# Designing a minibinder for L-2-amino-thiazoline-4-carboxylic acid hydrolase

The target is a bacterial L-2-amino-thiazoline-4-carboxylic acid hydrolase, and the binder is a 63-residue minibinder.

Target sequence: MSEEKLRKELYAANTNRAIIYKLVFDAMVEEFGMEKAKEVMKKGIYRRGEQIGANFKQFAPGNFEGLRDAFLGGIPDDGKMFAPTVTRCDEGGLDIEFDNCPLKNAWIDMGLSDEECATLCEVAGIIDYGTFEGAGFHFEMTALPEGSKDKCYLKVRSK

Starting design: SLAGLSPEKRRQVEDLLAELFGFMPYFVEYFDPDDEEDKEIIEFFKKIFPKIVKYIIKKIKNA

Structure prediction before any mutation:
């Protein structure tokens, strides 16, 4: 199987995941309302993040270089899928910018509004909170639409 | 049902169902069936699963 075909299948799988997220979320909103739906999805996604973060516990509290290498090494498409850029990596912390999100791209292609996309991005983004908090770090994520409305900014610090 | 779907639409439904089947059991596994709050969440997923399957089929059929 060619590299080009494998890459297309990899990104198609992420598209299907985005569709399933939306369908499951909609069913939960209909049954329990928006706030409960967000709570339940975030709880499960956070726990998935903790599973990922368990692999990074050896880097806490301040081995940001090791954390950077391990985290980026797990990103699909040889680290390219989310178009990451490391904007800080020193003894004081690790900052990463994601310039692309295949999940959000799929939601846009489904015709979702900016508000709907923002809600799903908030919910899906909890995985990084689970990952870095589960690994023993302080974590903050900011989605800044300043000139680039698709960017996510990850800030990892020592507790 | 899958009756009346073109081969292409049937494959689309099958692909989405495969993703759902991979997601739902895996996601539910993070909830503790002995915890009362988590048990309620597990029961919720059991309740909505057939609804999501029907929705996927309907959405592809009408696409």
């Amino acid at each position: 199987m060619s590299e080009e075909k494998l890459r297309k299948e990899l990104y198609a799988a992420n598209t299907n995941r985005a569709i399933i997220y939306k369908l499951v979320f909609d069913a939960m909103v209909e049954e329990f309302g928006m706030e409960k739906a967000k709570e339940v999805m975030k709880k499960g996604i956070y726990r998935r993040g903790e599973q990922i973060g368990a692999n990074f516990k050896q880097f806490a509290p301040g081995n940001f270089e090791g954390l950077r290498d391990a985290f980026l090494g797990g990103i699909p498409d040889d680290g390219k899928m989310f178009a990451p850029t490391v904007t800080r990596c020193d003894e004081g912390g690790l900052d990463i910018e994601f310039d692309n999100c295949p999940l959000k791209n799929a939601w846009i292609d489904m015709g979702l509004s900016d508000e709907e996309c923002a809600t799903l991005c908030e919910v899906a983004g909890i995985i990084d909170y689970g990952t870095f908090e589960g690994a023993g770090f302080h974590f903050e994520m900011t989605a800044l639409p300043e000139g680039s409305k698709d960017k996510c900014y990850l800030k990892v610090r020592s507790k | 049902s899958l009756a009346g779907l073109s081969p292409e639409k049937r494959r689309q439904v099958e692909d989405l169902l495969a993703e759902l089947f991979g997601f739902m059991p895996y996601f539910v596994e993070y909830f503790d069936p002995d915890d009362e709050e988590d048990k309620e969440i597990i029961e919720f997923f059991k309740k909505i699963f057939p609804k999501i399957v029907k929705y996927i089929i309907k959405k592809i059929k009408n696409a």

The structures and every effect on binding described here are computed, not measured in an experiment.

## 1. Replacements at Leu20 and Phe45

The first mutant carries histidine in place of Leu20 and methionine in place of Phe45. It ranks lower than the current lead, which is still the starting design, so neither replacement is kept. In the lead, Leu20 on the binder's first helix rests against the target's Ile20, while Phe45 on the second helix covers the target's Met28 and Val40. For the mutant, the prediction doesn't settle on a trustworthy placement, so its new contacts can't be read. Histidine is more polar than leucine and probably suits the neighborhood of Ile20 less well, but the two replacements came together and their shares can't be separated.

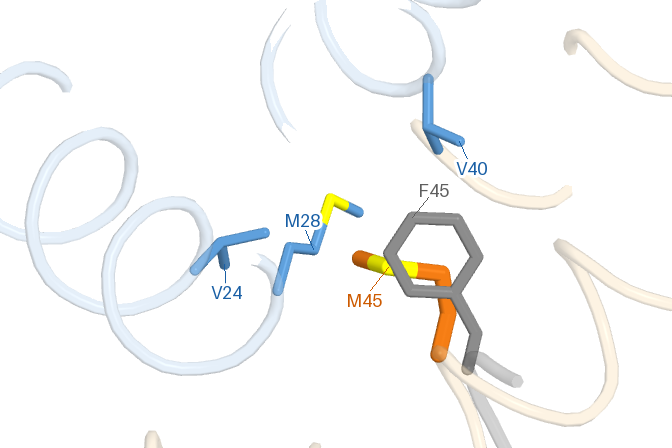
Methionine in place of Phe45, with the old side chain in gray, the new one in orange and the target's Val24, Met28 and Val40 in blue. Each close-up shows one of several predicted models, with close polar atoms joined by dashes; the text goes by what most predictions agree on, which may be fewer bonds.

## 2. Replacements at Leu20, Phe44, Lys51 and Ile52

This mutant has isoleucine in place of Leu20, histidine in place of Phe44, leucine in place of Lys51 and tryptophan in place of Ile52. Its predicted affinity is far lower, and the starting design remains the current lead. Phe44 lies against the target's Met28, Glu31 and Phe32; Lys51 forms a salt bridge with the target's Glu30; Ile52 touches the target's Val24 and Ala27. With four changes at once and no reliable pose, the drop has no single owner. One plausible contributor is the histidine, a more polar ring than phenylalanine set beside Met28 and Phe32.

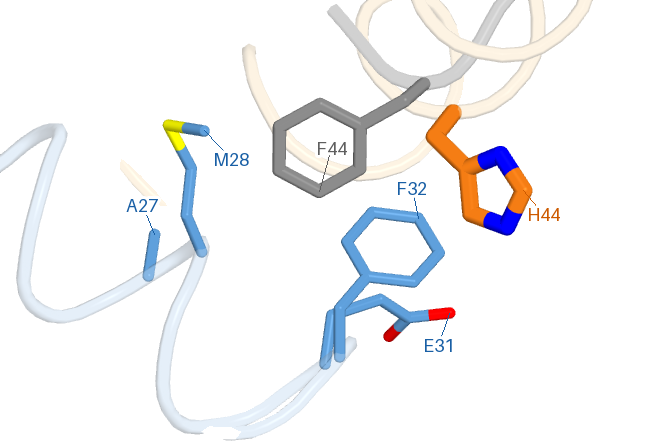
Histidine in place of Phe44, laid onto the earlier design's pose, near the target's Ala27, Met28, Glu31 and Phe32.

## 3. Arginine in place of Ile56

Here a single replacement, arginine in place of Ile56, is tested. The mutant ranks lower in predicted affinity, and the lead doesn't change. Ile56 sits late in the second helix, where it meets the target's Leu23. Arginine brings a positive charge to a contact between two greasy side chains, which likely explains the loss. The mutant's own pose is too uncertain to show where the arginine goes.

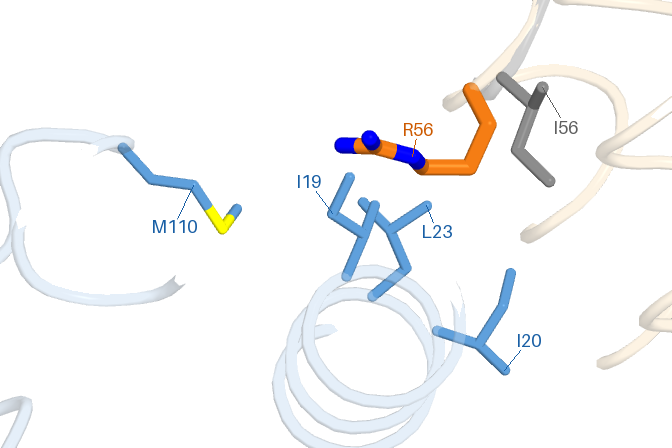
Arginine in place of Ile56, laid onto the earlier design's pose, with the target's Ile19, Ile20, Leu23 and Met110.

## 4. Replacements at Phe44 and Lys59

The next mutant has tryptophan in place of Phe44 and methionine in place of Lys59. It ranks higher than the starting design and becomes the current lead. Trp44 keeps the contacts with the target's Met28, Glu31 and Phe32 and adds Ala27. Lys59 had no steady partner on the target, whereas Met59 lightly grazes Ile19. There is a small cost nearby, as Phe45 loses its contact with Val40. The larger aromatic surface of tryptophan may help, but this mutant alone can't divide the gain between the two replacements.

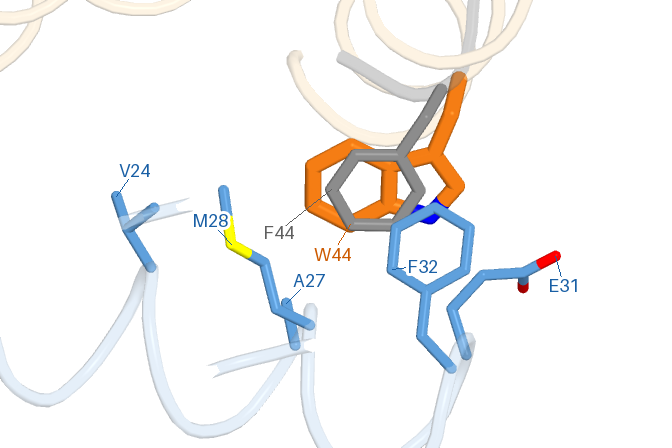
Tryptophan in place of Phe44, with the target's Val24, Ala27, Met28, Glu31 and Phe32.

## 5. Replacements at Tyr26 and Trp44

This mutant puts aspartate in place of Tyr26 and returns phenylalanine in place of Trp44. Predicted affinity is essentially unchanged, and the current lead, with Trp44 and Met59, stands. Tyr26 on the first helix lies against the target's Arg48; Asp26 has no steady contact with the target at all. Phe44, for its part, now reaches the same four target residues as Trp44 did: Ala27, Met28, Glu31 and Phe32. Either aromatic ring seems able to fill this spot, though two small opposing effects could also cancel out.

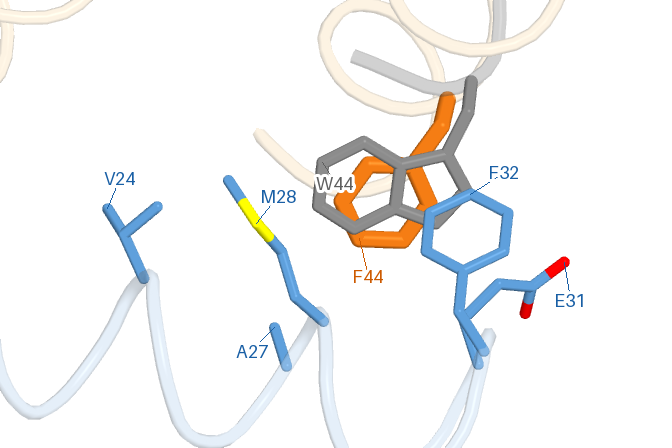
Phenylalanine in place of Trp44, with the target's Val24, Ala27, Met28, Glu31 and Phe32.

## 6. Replacements at Leu16 and Glu19

Methionine in place of Leu16 is combined with histidine in place of Glu19. The mutant ranks lower, so both replacements are dropped. Met16 holds the same target neighbors as Leu16: Asn16, Ile19 and Ile20. The change at position 19 is more visible. Glu19 forms a salt bridge with the target's Arg17 and also touches Asn16 and Ile20; His19 gives up Arg17 and Ile20, gaining a hydrogen bond to Asn16 and a contact with Ala13. Tyr26 also loses its hold on Arg48. The lost charge pairing with Arg17 is a likely reason for the decline, though the methionine isn't cleared.

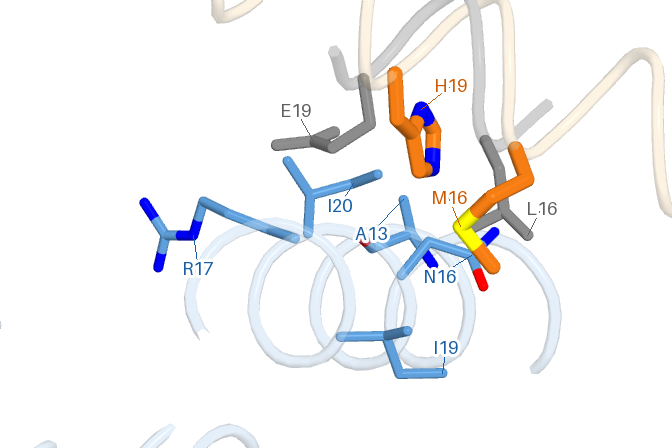
Histidine in place of Glu19 and methionine in place of Leu16, with the target's Ala13, Asn16, Arg17, Ile19 and Ile20.

## 7. Replacements at Glu19, Tyr26, Phe27 and Ile56

Four replacements arrive together: aspartate in place of Glu19, valine in place of Tyr26, tyrosine in place of Phe27 and valine in place of Ile56. Predicted affinity is far lower, and the lead from the fourth trial continues. In that lead, Glu19 pairs with the target's Arg17, Tyr26 covers Arg48, Phe27 meets Met41 and Ile56 meets Leu23. Each new side chain is fairly close in character to the old one, yet the prediction loses its confident placement. The contacts don't reveal which replacement, or which combination, is responsible.

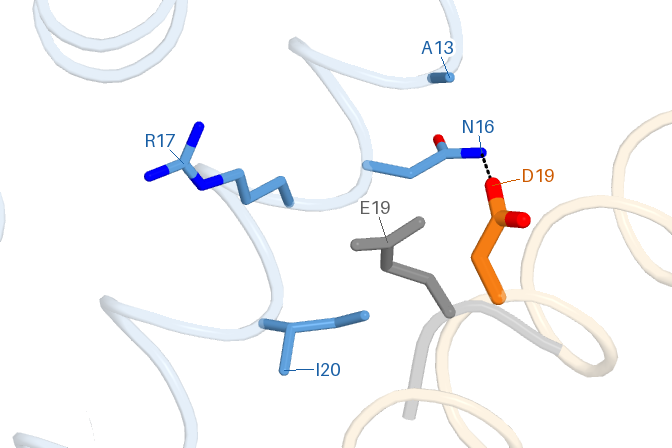
Aspartate in place of Glu19, with the target's Ala13, Asn16, Arg17 and Ile20.

## 8. Replacements at Tyr30, Asp38, Ile41 and Ile56

This mutant carries arginine in place of Tyr30, asparagine in place of Asp38, leucine in place of Ile41 and phenylalanine in place of Ile56. It ranks far lower, and nothing is carried forward. Tyr30 lies along the target's Arg47, Arg48 and Gln51, with a hydrogen bond to Gln51 and another from its backbone to Arg47. Asp38 forms salt bridges with the target's Lys43 and Arg47, while Ile41 touches Val40 and Ile56 touches Leu23. This patch of the target is strongly positive, so adding an arginine and removing an acid probably both work against it. How much the other two replacements matter is unknown.

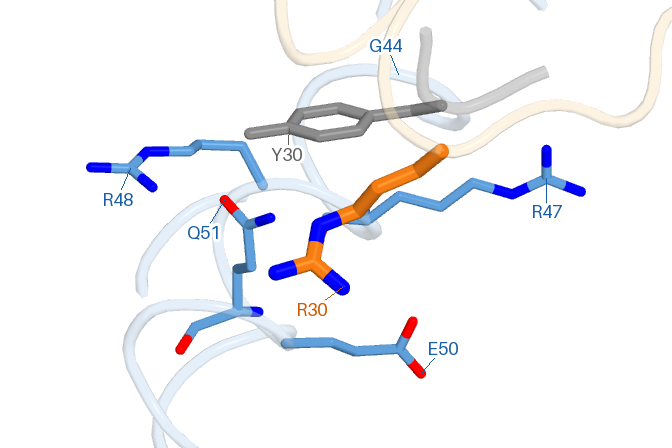
Arginine in place of Tyr30, laid onto the earlier design's pose, with the target's Gly44, Arg47, Arg48, Glu50 and Gln51.

## 9. Replacements at Leu16 and Glu37

Phenylalanine in place of Leu16 joins glutamine in place of Glu37. Predicted affinity falls by a large margin, and the current lead is kept. Leu16 nestles against the target's Asn16, Ile19 and Ile20. Glu37 has mixed surroundings, with a salt bridge to the target's Lys36 but also the like charge of the target's Glu39 close by. The bulkier phenylalanine may not fit where leucine does, but without a dependable pose, and with two changes made together, that stays a guess.

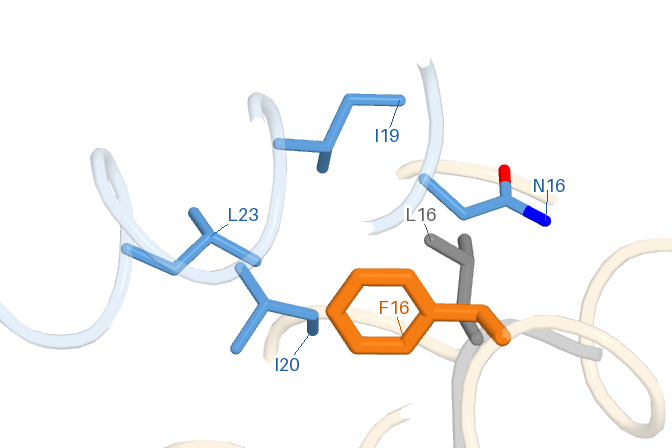
Phenylalanine in place of Leu16, laid onto the earlier design's pose, with the target's Asn16, Ile19, Ile20 and Leu23.

## 10. Replacements at Tyr30 and Phe31

Here asparagine stands in place of Tyr30 and glutamate in place of Phe31. The mutant ranks far lower than the lead, which is unchanged. Phe31, in the loop between the helices, covers the target's Lys43 and Gly44, next to Tyr30 and its contacts with Arg47, Arg48 and Gln51. A glutamate near Lys43 might look attractive on charge alone. The likely trouble is that two large aromatic side chains give way to smaller, polar ones, though the pair can't be split.

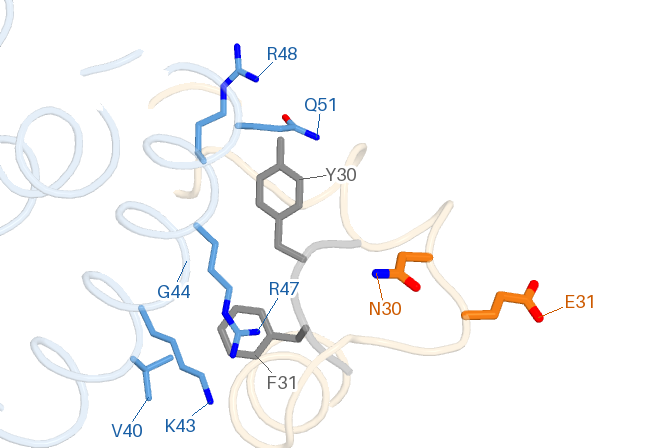
Asparagine in place of Tyr30 and glutamate in place of Phe31, laid onto the earlier design's pose, with the target's Val40, Lys43, Gly44, Arg47, Arg48 and Gln51.

## 11. Leucine in place of Tyr30

Position 30 now changes alone, to leucine in place of Tyr30. This mutant ranks higher and becomes the current lead. Leu30 gives up the side chain's hydrogen bond to the target's Gln51 and the contact around it. It keeps Arg47 and Arg48, adds Gly44, and retains the backbone hydrogen bond to Arg47. Elsewhere, Met24 now touches Val24, Phe27 reaches Ile45 and Ile52 reaches Ala27. A greasy side chain seems to serve here without tyrosine's polar group.

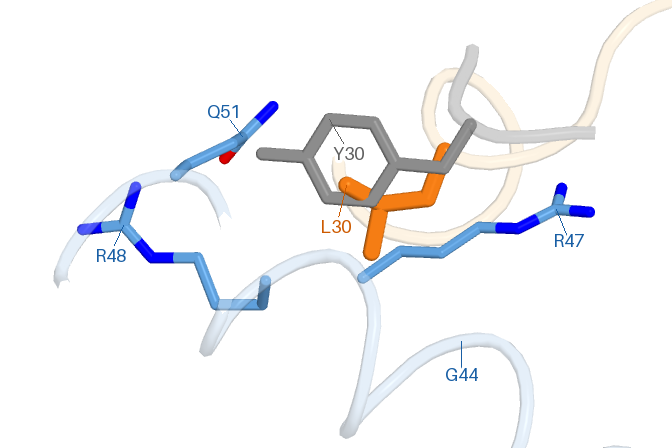
Leucine in place of Tyr30, with the target's Gly44, Arg47, Arg48 and Gln51.

## 12. Replacements at Phe27, Asp38 and Ile52

The mutant combines methionine in place of Phe27, glutamate in place of Asp38 and leucine in place of Ile52. Its predicted affinity is higher, and all three replacements join the current lead. Glu38 preserves both salt bridges, to the target's Lys43 and Arg47. Leu52 keeps Val24 and trades Ala27 for Leu23. Met27 keeps Met41 but loses Gly44 and Ile45. Other contacts fade too: Met24 with Val24, Glu37 with Lys43, and Lys51 with Glu31. On balance the contacts thin out, so they don't explain the improvement.

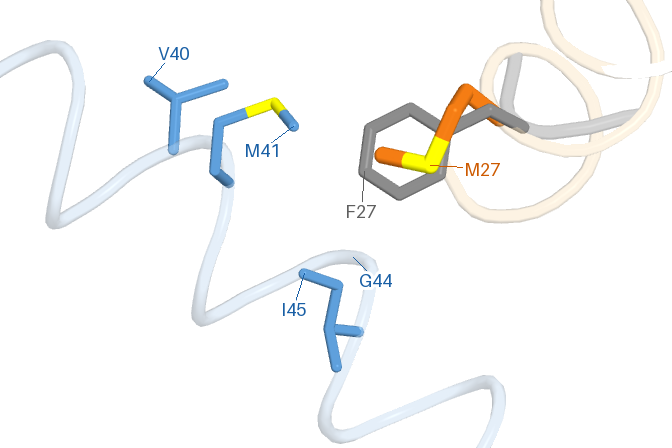
Methionine in place of Phe27, with the target's Val40, Met41, Gly44 and Ile45.

## 13. Replacements at Leu16, Met27, Glu37 and Trp44

This time histidine takes the place of Leu16, phenylalanine that of Met27, aspartate that of Glu37 and histidine that of Trp44. The mutant ranks far lower, leaving the lead as it was. Leu16 touches the target's Asn16 and Ile19, and Trp44 spans Ala27, Met28, Glu31 and Phe32. The two histidines put more polar groups at mostly greasy contacts, a probable source of the loss. Phe27 simply restores the starting residue, and no confident pose is available to sort out the four changes.

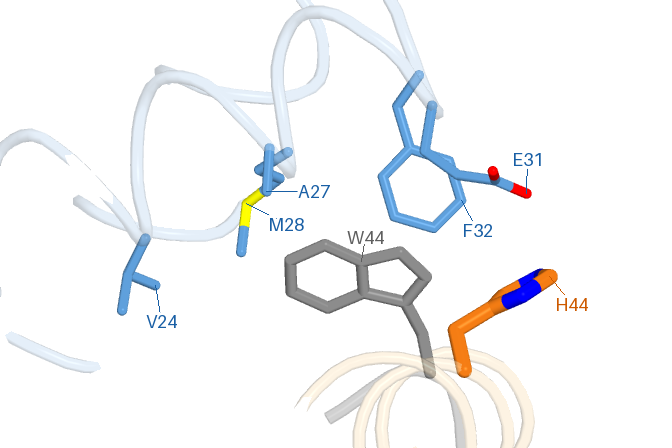
Histidine in place of Trp44, laid onto the earlier design's pose, with the target's Val24, Ala27, Met28, Glu31 and Phe32.

## 14. Arginine in place of Met24

A lone replacement puts arginine in place of Met24. Predicted affinity is far lower, and the lead keeps its methionine. Met24, on the first helix, makes only a marginal contact with the target's Val24. Losing so little doesn't account for so large a drop, and the mutant's uncertain pose offers no further clue.

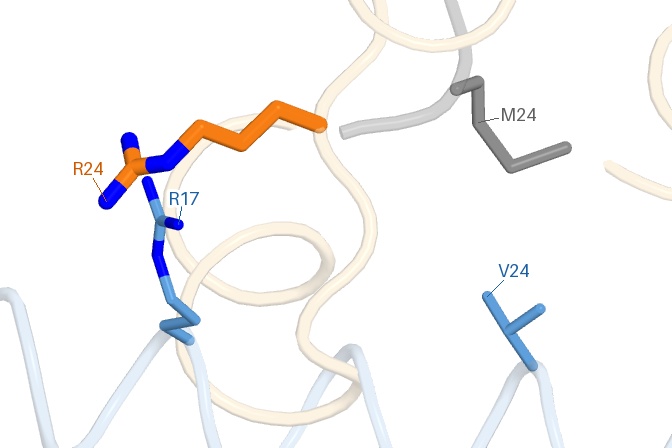
Arginine in place of Met24, laid onto the earlier design's pose, with the target's Arg17 and Val24.

## 15. Replacements at Tyr26, Glu36, Glu43 and Ile60

Methionine in place of Tyr26 comes with proline in place of Glu36, aspartate in place of Glu43 and valine in place of Ile60. The mutant ranks higher, and all four replacements enter the current lead. Met26 still lies against the target's Arg48, as Tyr26 did. The other three positions have no steady contact with the target before or after. The interface therefore doesn't explain the gain, and no single replacement can claim it.

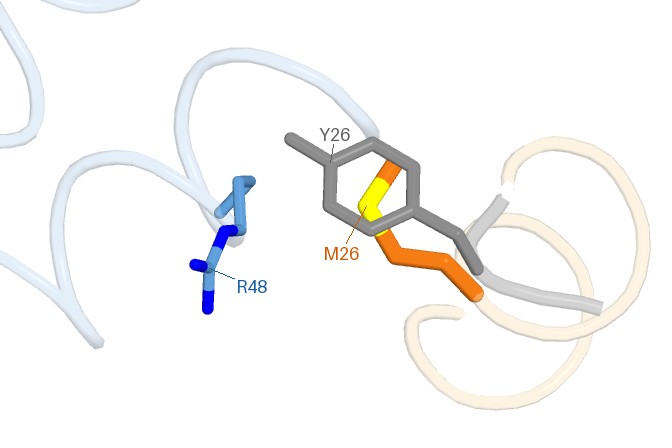
Methionine in place of Tyr26, with the target's Arg48.

## 16. Replacements at Phe21, Met24 and Lys61

The mutant has alanine in place of Phe21, arginine in place of Met24 and arginine in place of Lys61. It ranks level with the lead, which is retained. None of the three new side chains holds a steady contact with the target. Around them, Phe23 gains Met41, and Met26 gains Gly44 and Ile45, while Met27 and Leu30 lose Gly44 and Phe45 loses Met28. Arginine at position 24 was far more costly when tried alone in the previous lead, so its effect appears to depend on the surrounding sequence.

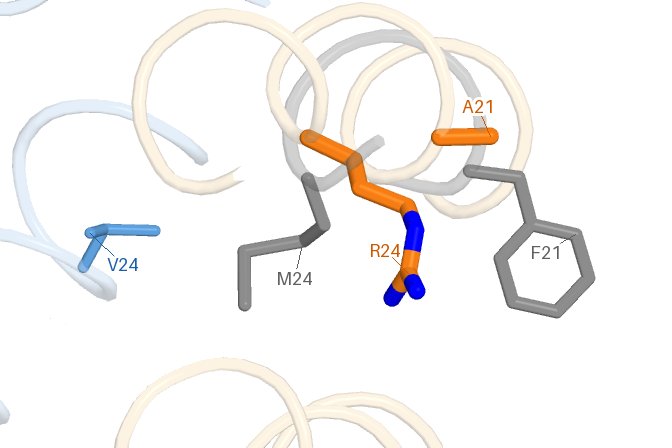
Arginine in place of Met24 and alanine in place of Phe21, with the target's Val24.

## 17. Asparagine in place of Phe23

The replacement is asparagine in place of Phe23, on its own. The mutant ranks far lower, and the lead stays put. Phe23 lies against the target's Ile20, Tyr21 and Val24; Asn23 has no steady contact with any of them. Ile56 gains Ile20, and Met59 gains Ile19 and Leu23, but these don't make up for the loss. A small polar side chain probably can't replace a large aromatic one at this greasy spot.

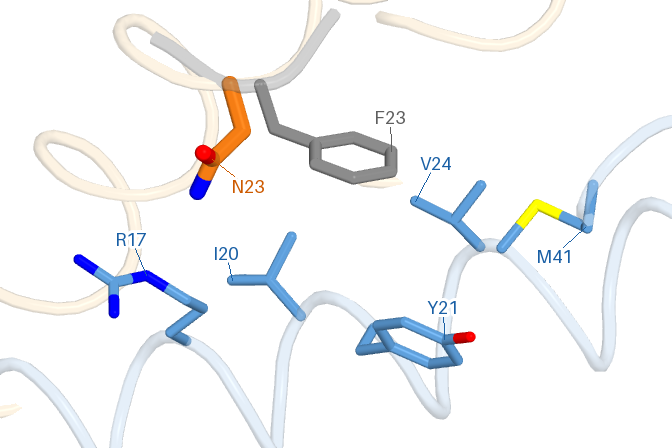
Asparagine in place of Phe23, with the target's Arg17, Ile20, Tyr21, Val24 and Met41.

## The final design

The best design overall is the mutant from the fifteenth trial, whose predicted affinity is far higher than that of the starting design.

Final design: SLAGLSPEKRRQVEDLLAELFGFMPMMVELFDPDDPEEKEIIDWFKKIFPKLVKYIIKMVKNA

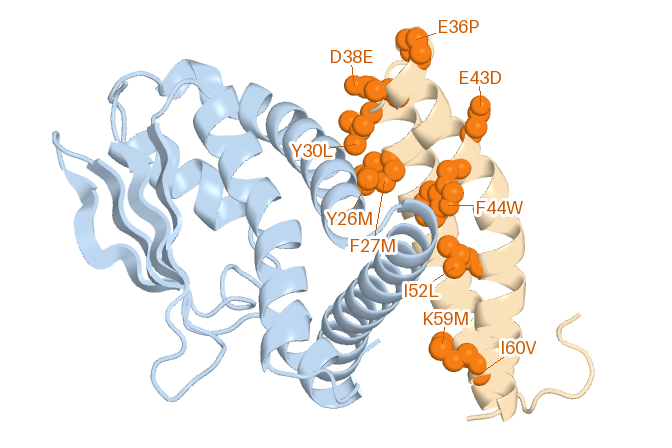
The whole final complex, with the target in pale blue, the binder in pale orange and the side chains that differ from the start as orange spheres.

## What this target wants from a binder

The predictions favor a greasy core with acids at its edge. The clearest demand is at position 23, where phenylalanine meets the target's Ile20, Tyr21 and Val24, and asparagine alone is very costly. Position 56, against Leu23, favors isoleucine over arginine; valine and phenylalanine there appear only in poor combinations.

Position 44 favors a large aromatic side chain against Ala27, Met28 and Phe32. Phenylalanine and tryptophan both serve, while histidine appears twice in much weaker mutants, always in company. Leucine at 16 and 20 and phenylalanine at 31 and 45 are also best left alone, though every test there was a shared one.

At position 30, leucine beats tyrosine by itself, while arginine and asparagine appear only in poor combinations. Positions 27 and 52 accept methionine and leucine, as part of a successful trio.

Acids suit the target's positive residues. Glutamate at 19 pairs with Arg17, and either acid at 38 can pair with Lys43 and Arg47. Position 26 looks more forgiving, and position 24 is unsettled because arginine gives conflicting results.

What to avoid, then, is polar or charged side chains in the greasy core, and extra positive charge beside Arg47 and Arg48. The second warning is more tentative, since it rests on one combined mutant.